Reshaping a nanobody interface against an opossum galectin

The starting design was a 115-residue nanobody modelled against two strands and an adjoining loop of a galectin from Monodelphis domestica. Structures and outcomes alike were computed rather than measured, so every effect on binding is a prediction.

Galectin sequence: SLQKLEIKDLNLQPGTKIEIEGVIPPAPRHFVINCAQDHDTIGFHFNPRFNRFRDKNIIVCNFKKDDGWGNEQKDTNFPFKPGTQTKVCIDFEKTAFHVTLPNGCEIQFPNHLNLDTINLLEVKADFELRSLAFK

Starting nanobody: EVQLVESGGGLVQAGESLRLSCAASGSIAGMEAVGWYRQPPGKQREGVAAIIRGGIIWYAESVKGRFAISKANAKNTVYLQMNSLRPEDTAVYYCKVQTEEDSYWGQGTQVTVSS

The predicted pose of the binder on its target:
């Protein structure tokens, strides 16, 4: 079933590496990893879209403050495959989030909200979490 | 609403072990997460270990390999086995239970590790 997993009260500091492993189901539409203060304050919204809205095999990154989303950053380097186990590494830094994709390529997304900590990690939609590590 | 009572803290020497227990006033089966946090002297509270819905366990890097979290749903109890303790593990340790809507915290138990 679709799961929404929330890990609260993390108090992750800049310099923390978040390693996330999981299984993408066979017929996915998208999945989401949010690095946030709370549900209304998302410093980094990482949203690979297999088939969602008009996006096919596009990684969408954004931030959210209150009810407002920022401007989407889209990347066509899409290494995620339906029905496979995959790994995503997110480096939380003072100025940016750096994502290491399964193919070794990196996406950078500015820390637009200047978050000093990450208190909430969400993993949602078509991603069955298998392993989580903070380094 | 869940009430949590920690026990098992104390003063130990470096290299020794302690086992913390957290008794919950209600069912812990089906919670989003159950876990342990700690607040070292003069520092912010930090995560130590948690069991997430689905049985996934995470540990802070500083305790991985030394600490082991477990739970007994039939006893509504969460445990933290702390081996090879170090002076930097000195902190007030808090039990936390997370539902979909709220987090509940115990009052904390002091762990002091002397060099």
């Amino acid at each position: 079933s679709l799961q929404k997993l929330e890990i609260k009260d993390l108090n992750l500091q800049p310099g923390t590496k978040i390693e996330i492993e999981g299984v993408i189901p066979p017929a996915p539409r998208h999945f989401v990893i949010n690095c946030a203060q709370d549900h209304d304050t998302i410093g980094f919204h990482f949203n690979p879209r297999f088939n969602r809205f008009r996006d096919k095999n596009i990684i969408v990154c954004n931030f959210k403050k209150d009810d407002g989303w920022g401007n989407e950053q889209k990347d066509t380097n899409f290494p995620f495959k339906p029905g496979t186990q995959t790994k995503v590494c997110i480096d939380f830094e003072k100025t940016a989030f750096h994502v290491t994709l399964p193919n070794g390529c990196e996406i950078q997304f500015p820390n637009h909200l200047n978050l000093d900590t990450i208190n909430l990690l969400e993993v949602k939609a078509d991603f069955e979490l298998r392993s989580l590590a903070f380094k | 609403e869940v009430q949590l009572v920690e026990s098992g803290g104390g003063l130990v020497q470096a290299g020794e072990s302690l086992r913390l227990s957290c008794a919950a006033s209600g069912s812990i089966a089906g919670m989003e997460a159950v876990g342990w946090y700690r607040q070292p002297p003069g520092k912010q509270r930090e995560g130590v270990a948690a069991i997430i819905r689905g049985g996934i366990i995470w540990y802070a890097e500083s305790v991985k390999g030394r600490f082991a979290i477990s739970k007994a749903n039939a006893k509504n109890t969460v445990y933290l086995q702390m081996n090879s303790l170090r002076p930097e593990d000195t902190a007030v340790y808090y039990c936390k239970v997370q539902t979909e809507e709220d987090s509940y915290w115990g009052q904390g138990t002091q762990v002091t590790v002397s060099s």

Numbering is sequential along each chain, with no antibody scheme. On the polar side of the interface, binder Tyr37, Lys96 and Gln98 hydrogen-bonded to the backbone of target Lys8, and Gln98 also to that of Glu6. In the target's loop, Asp9 formed a salt bridge with binder Lys96 and a hydrogen bond with Ser103, and lay against Tyr37 and Trp105. Target Asn11 hydrogen-bonded to binder Gln44 and the backbone of Arg45.

CDR2 supplied the greasier side, with Ile52 on target Ile7, Ile56 on Leu129 and Arg130, and Trp58 on Leu10, Leu132 and Phe134. Framework Glu61 rested on target Lys135. Each round made several swaps in the nanobody and was compared with the baseline, the best design up to then.

Round 1, Arg53Ile + Ile56Leu + Lys96Gly, was a far poorer predicted binder and could not be placed reliably on the target. Arg53 had only grazed target Leu5, while Ile56 had covered Leu129 and Arg130. Glycine at 96 could not replace the lysine's salt bridge to target Asp9, a plausible cause that the other swaps left unproven. The starting design remained the baseline.

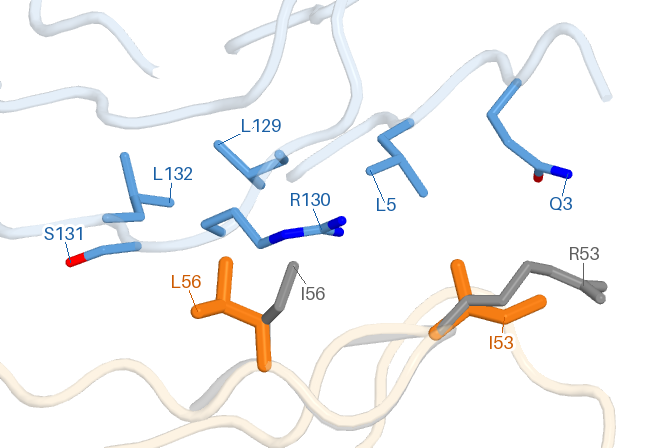
Ile56Leu and Arg53Ile laid onto the earlier pose near target Leu5, Leu129 and Arg130, with old side chains gray, new ones orange and target residues blue. The close-ups each come from a single predicted structure, whose polar contacts are dashed; the text follows the consensus of the predictions, so the two can differ.

Round 2, Tyr59Ile + Lys96Ser + Glu101Thr, gave a large predicted loss and was discarded. No dependable pose emerged. Tyr59 and Glu101 had made only glancing contact with target Phe134 and Lys8, respectively, so suspicion fell on position 96, where serine was short and uncharged.

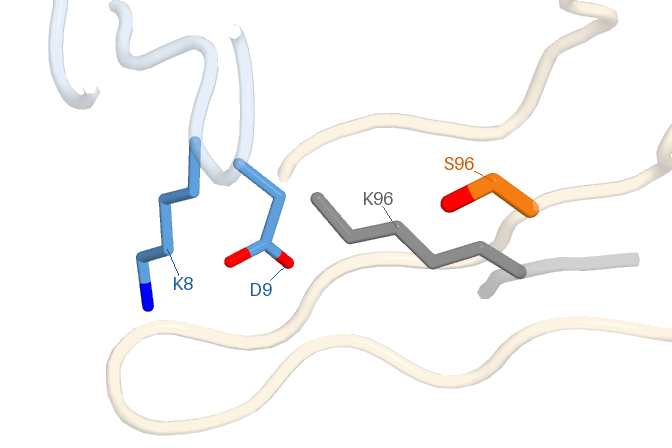
Lys96Ser beside target Lys8 and Asp9.

Round 3, Ala33Leu + Glu100Asp + Glu101Pro, improved predicted binding, and all the swaps entered the baseline. Leu33 in CDR1 just reached target Ile7, where alanine had made no lasting contact. In CDR3, both glutamates had brushed target Lys8. Asp100 let go of it, while Pro101 hydrogen-bonded to it through its own backbone. Binder Arg53 also settled onto target Leu5. Proline restricts backbone motion and may have steadied the loop, but no swap could be credited alone.

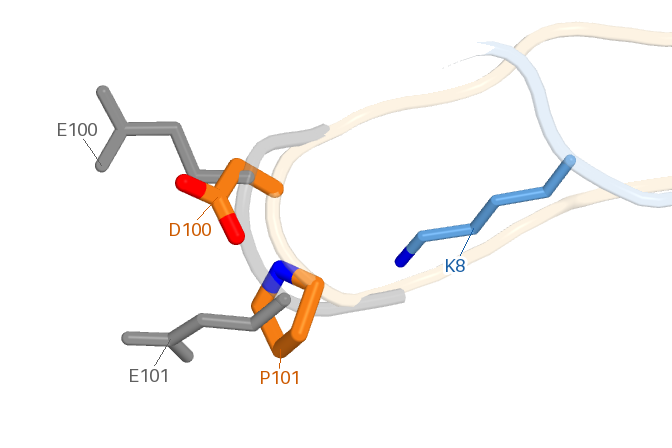
Glu101Pro and Glu100Asp near target Lys8.

In round 4, Leu33His + Thr99Gln + Ser103Phe, predicted binding was sharply reduced, and the baseline stood. The old residues had lightly touched target Ile7, Lys8 and Asp9, respectively. With no trustworthy pose, the contacts could not explain the loss, although a more polar group by Ile7 or a bulky ring by Asp9 could have been a poor fit.

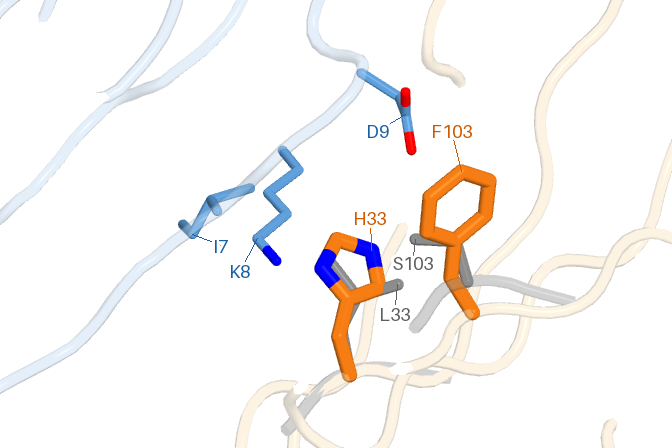
Leu33His and Ser103Phe laid onto the earlier pose beside target Ile7, Lys8 and Asp9.

Round 5, Ile56Leu + Tyr59Leu + Lys96Arg, produced a much poorer predicted binder, which was dropped. Its position on the target was unresolved. Arginine kept the charge at 96, but its longer, flat-ended side chain may not have matched lysine's fit between the target's Lys8 backbone and Asp9. The leucines, replacing residues by target Leu129 and Phe134, could also have contributed.

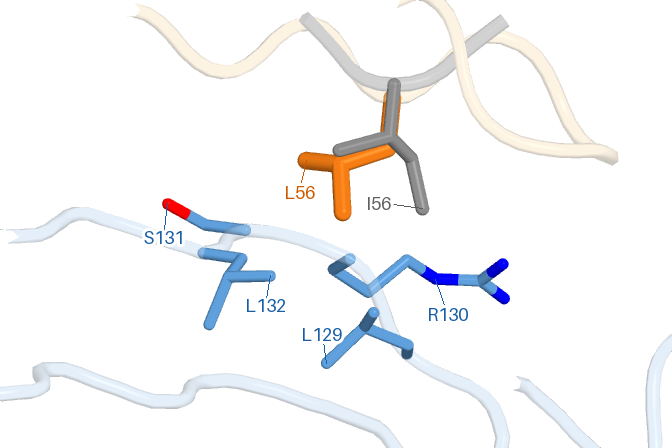
Ile56Leu against target Leu129, Arg130, Ser131 and Leu132.

Round 6, Glu32Met + Ile52Leu + Ile56Val, brought a large predicted gain and became the baseline. Glu32 had skimmed target Leu5, whereas Met32 lay against both Leu5 and Glu6. Leu52 kept the contact with target Ile7. Val56, though smaller than isoleucine, added target Ser131 to Leu129 and Arg130. Binder Arg53 lost its packing on Leu5.

Trading an acid for a flexible nonpolar chain made chemical sense beside a leucine and another acid, and valine may have let CDR2 sit closer to the strand. Their separate contributions were unknown.

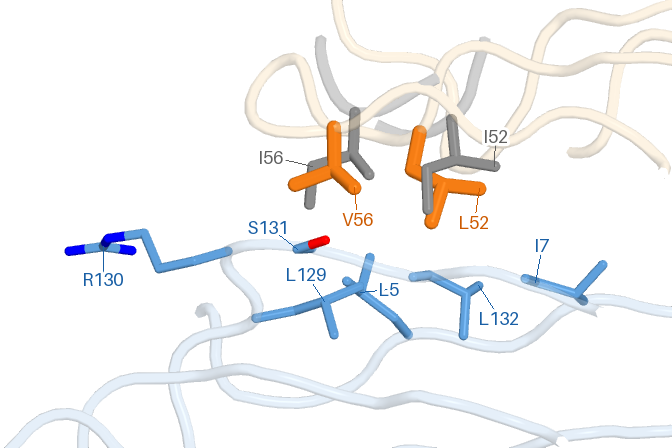
Ile56Val and Ile52Leu among target Leu5, Ile7 and Leu129 to Leu132.

With Leu52Phe + Ile57Ser + Ser103Met in round 7, predicted binding fell steeply, and nothing was kept. The model found no convincing placement. Leu52 had rested on target Ile7, Ile57 had grazed Leu132, and Ser103 had been at the edge of Lys8 and Asp9. Extra bulk at 52 or 103 might have crowded the interface, while serine removed a nonpolar side chain at 57.

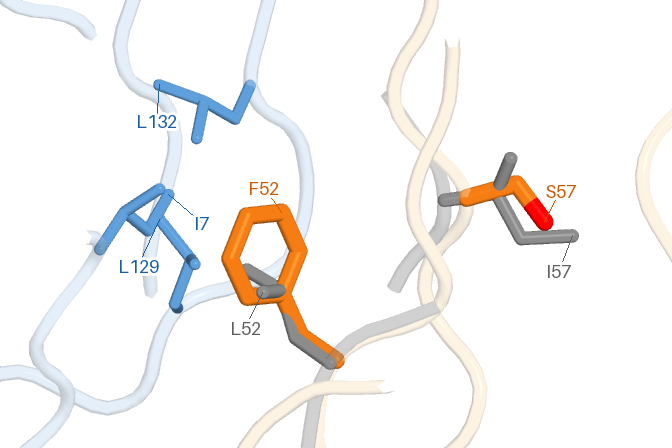
Leu52Phe and Ile57Ser laid onto the earlier pose near target Ile7, Leu129 and Leu132.

Round 8, Leu52Ile + Tyr59Lys + Lys96Arg, was a far poorer predicted binder with no reliable pose, so it was set aside. Isoleucine at 52 had contacted target Ile7 in the starting design, which made it the least likely culprit. A new charge near target Phe134, or arginine in the Asp9 salt bridge, seemed more likely.

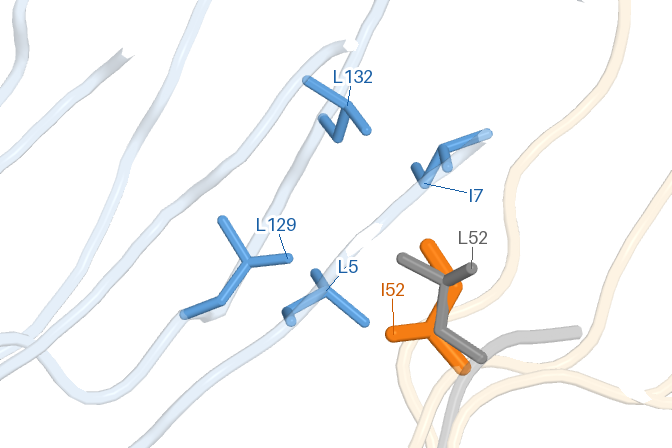
Leu52Ile beside target Leu5, Ile7, Leu129 and Leu132.

Round 9, Trp58Phe + Pro101His, yielded a better predicted binder, and both swaps were carried forward. Trp58 had by then been lying against target Ile7, Leu10, Leu132 and Phe134. Phe58 kept all but Leu10. His101 gave up proline's backbone hydrogen bond and only brushed target Lys8. The contacts thus shrank and did not explain the gain, though the smaller, wholly nonpolar ring may have fitted the hydrophobic patch more comfortably.

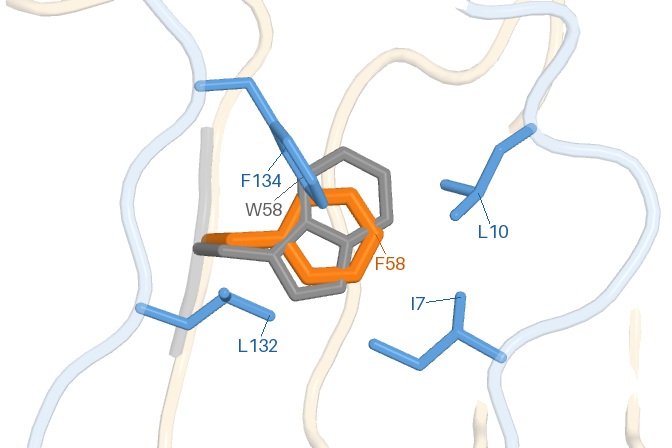
Trp58Phe against target Ile7, Leu10, Leu132 and Phe134.

Round 10, Leu33Asn + Tyr59Ser + Lys96Leu, led to a large predicted loss and was not kept. The binding position became uncertain. Polar residues replaced those that had skirted target Ile7 and Phe134, while leucine at 96 could neither pair with Asp9 nor donate a side-chain hydrogen bond to the Lys8 backbone.

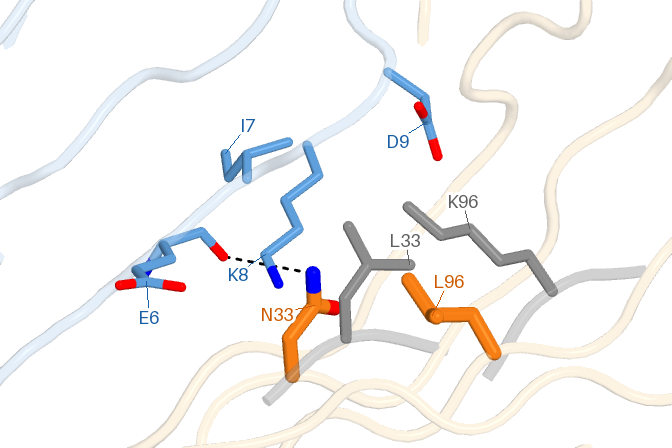
Lys96Leu and Leu33Asn near target Glu6, Ile7, Lys8 and Asp9.

For round 11, Leu52Phe + Tyr59Lys, predicted binding was greatly reduced, leaving the baseline in place. Phe52 reached beyond target Ile7 to Leu5, Leu129 and Leu132, but binder Val56 came away from Arg130 and Ser131. Lys59 lost the tyrosine's faint contact with target Phe134. The ring may have propped CDR2 off the strand, although the lysine could not be ruled out. Either way, touching more residues at one position did not ensure a better design.

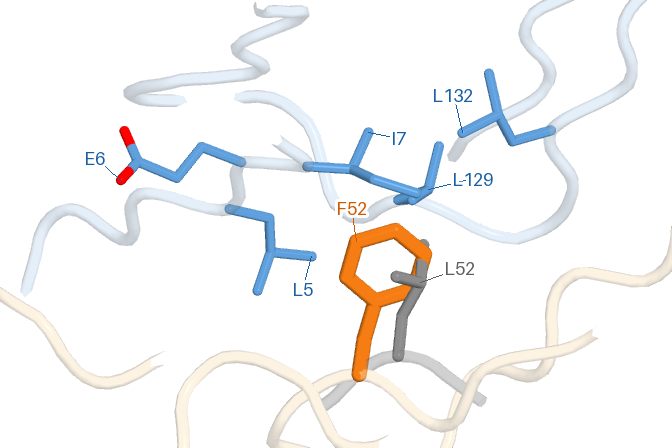
Leu52Phe among target Leu5, Ile7, Leu129 and Leu132.

Round 12, Met32Gln + Val56Ile + His101Glu, was a much poorer predicted binder and was discarded. Gln32 exchanged methionine's packing on target Leu5 and Glu6 for a hydrogen bond to the Glu6 backbone. Ile56 held Leu129 and Arg130 but lost Ser131, and Glu101 made no steady contact where histidine had grazed Lys8. This undid contacts gained in round 6, suggesting that close packing mattered more here than an added hydrogen bond.

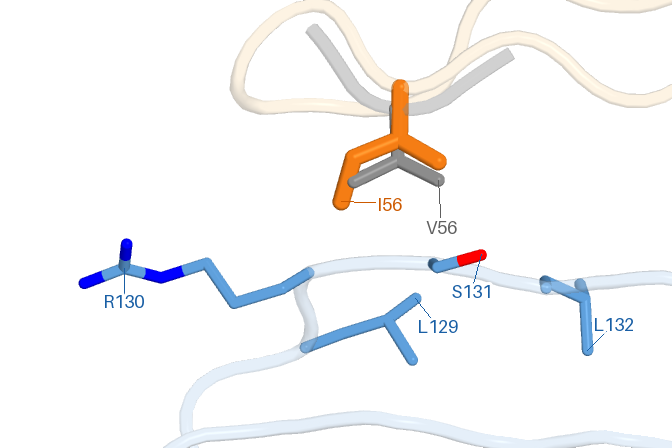
Val56Ile beside target Leu129, Arg130, Ser131 and Leu132.

In round 13, Tyr59Phe + Lys96Thr, the result was a large predicted loss, and the baseline held. Phe59 stayed peripheral, brushing target Leu132 and Ala133 as well as Phe134. Thr96 lost both the Asp9 salt bridge and the bond to the Lys8 backbone. Binder Gln98 also lost its bond to the Glu6 backbone, and Val56 left Ser131.

New hydrogen bonds, from the backbones of binder Thr99 and Asp100 to target Lys8 and from Ser103 to Asp9, did not compensate. Since position 59 lost only a hydroxyl, this was the strongest hint that Lys96 anchored the interface.

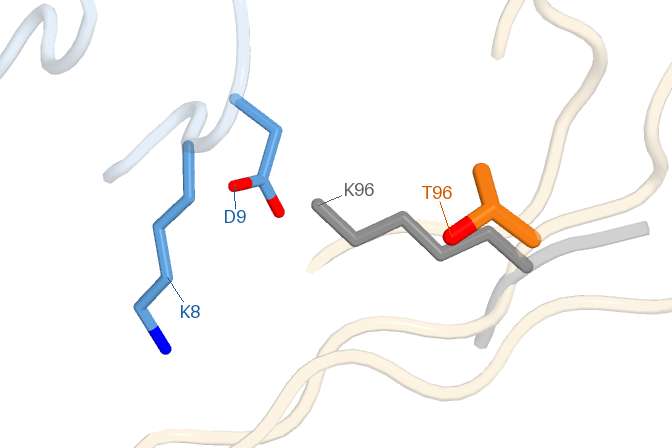
Lys96Thr next to target Lys8 and Asp9.

Round 14, Leu33Val + Val56Arg + Tyr59Glu, cut predicted binding heavily and was dropped. No credible pose remained. Arginine put a long, positive side chain where valine had nestled against target Arg130, inviting crowding and repulsion. Glutamate brought charge near target Phe134, and the shorter Val33 may have fallen short of Ile7.

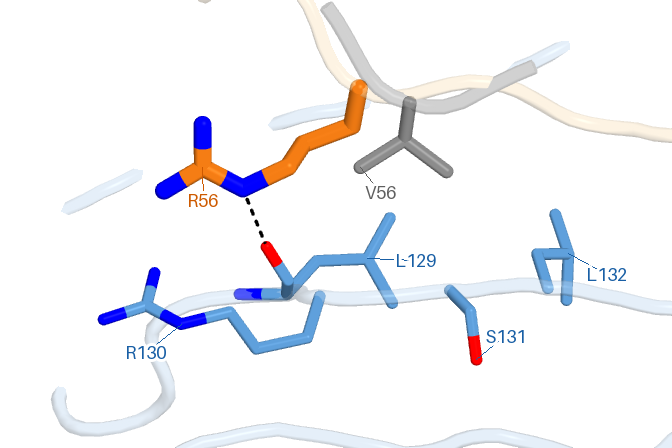
Val56Arg by target Leu129, Arg130, Ser131 and Leu132.

Round 15, Leu33Phe + Leu52Gln + Val56Ile, gave a far poorer predicted binder that could not be positioned with confidence, and it was not adopted. Both leucines had faced target Ile7, which a bulky ring and a polar amide may have suited less well. Isoleucine at 56 had already failed to reach target Ser131 in other designs.

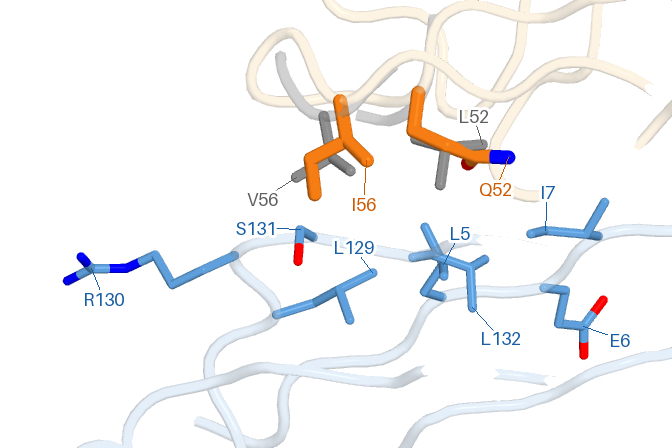
Val56Ile and Leu52Gln near target Ile7 and Leu129 to Leu132.

With Met32Ile + Phe58Tyr + His101Gln in round 16, predicted binding was strongly reduced, so the baseline stayed. Ile32 only skimmed target Leu5 and Glu6, perhaps lacking methionine's reach, and Gln101 lost the light touch on Lys8. Tyr58 kept the contacts with target Ile7, Leu132 and Phe134. Its hydroxyl may have been costly in that nonpolar patch, but the contacts did not show it.

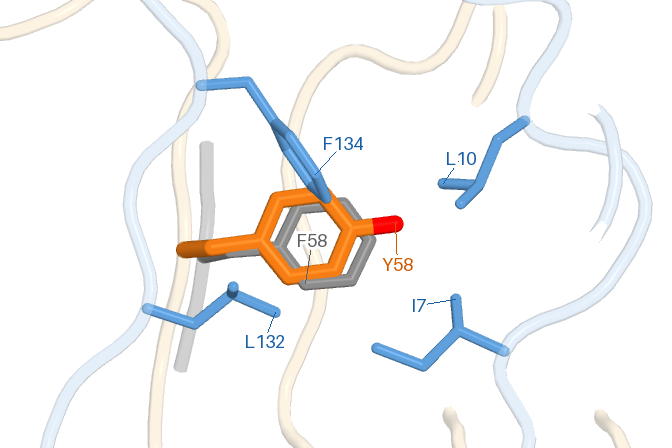
Phe58Tyr against target Ile7, Leu10, Leu132 and Phe134.

Round 17, Leu52Tyr + Ile57Leu + Phe58Tyr, resulted in a large predicted loss and was discarded. The pose was too uncertain to read. Tyrosines at 52 and 58 would both have added bulk and a hydroxyl around target Ile7, while Leu57 reshaped a marginal contact with Leu132.

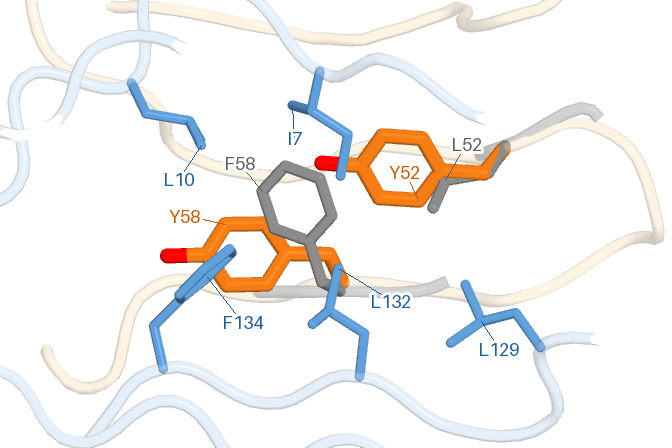
Phe58Tyr and Leu52Tyr laid onto the earlier pose near target Ile7, Leu129, Leu132 and Phe134.

The best design overall came from round 9. It was a far better predicted binder than the start, with a confidently modelled interface, and carried Glu32Met + Ala33Leu + Ile52Leu + Ile56Val + Trp58Phe + Glu100Asp + Glu101His.

Final nanobody: EVQLVESGGGLVQAGESLRLSCAASGSIAGMMLVGWYRQPPGKQREGVAAILRGGVIFYAESVKGRFAISKANAKNTVYLQMNSLRPEDTAVYYCKVQTDHDSYWGQGTQVTVSS

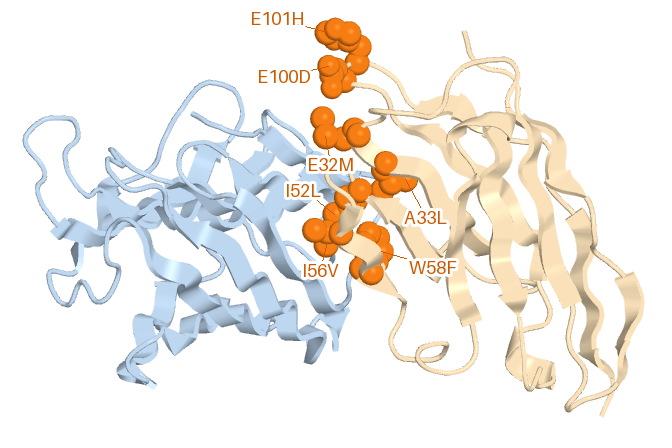
The whole final complex, with the target pale blue, the binder pale orange and side chains that differ from the start as orange spheres.

On the polar side of this target, the predictions favored binder Lys96 pairing with Asp9 and joining Tyr37 and Gln98 in hydrogen bonds to the Glu6 to Lys8 backbone. Binder Tyr37 and Trp105 against Asp9, and Gln44 bonded to Asn11, completed that side, though these positions and Gln98 were never varied.

On the nonpolar side, they favored moderately sized hydrophobic residues: flexible Met32 over target Leu5 and Glu6, Leu52 on Ile7, small Val56 along Leu129 to Ser131, and Phe58 across Ile7, Leu132 and Phe134.

They argued against replacing Lys96, even with arginine, and against aromatic or polar residues at 52, long or charged ones at 56, and tyrosine at 58. Every variant that changed Tyr59 also lost heavily despite its marginal contact, though most of those changed Lys96 too. Because no swap was tested alone, these preferences were inferred from combinations.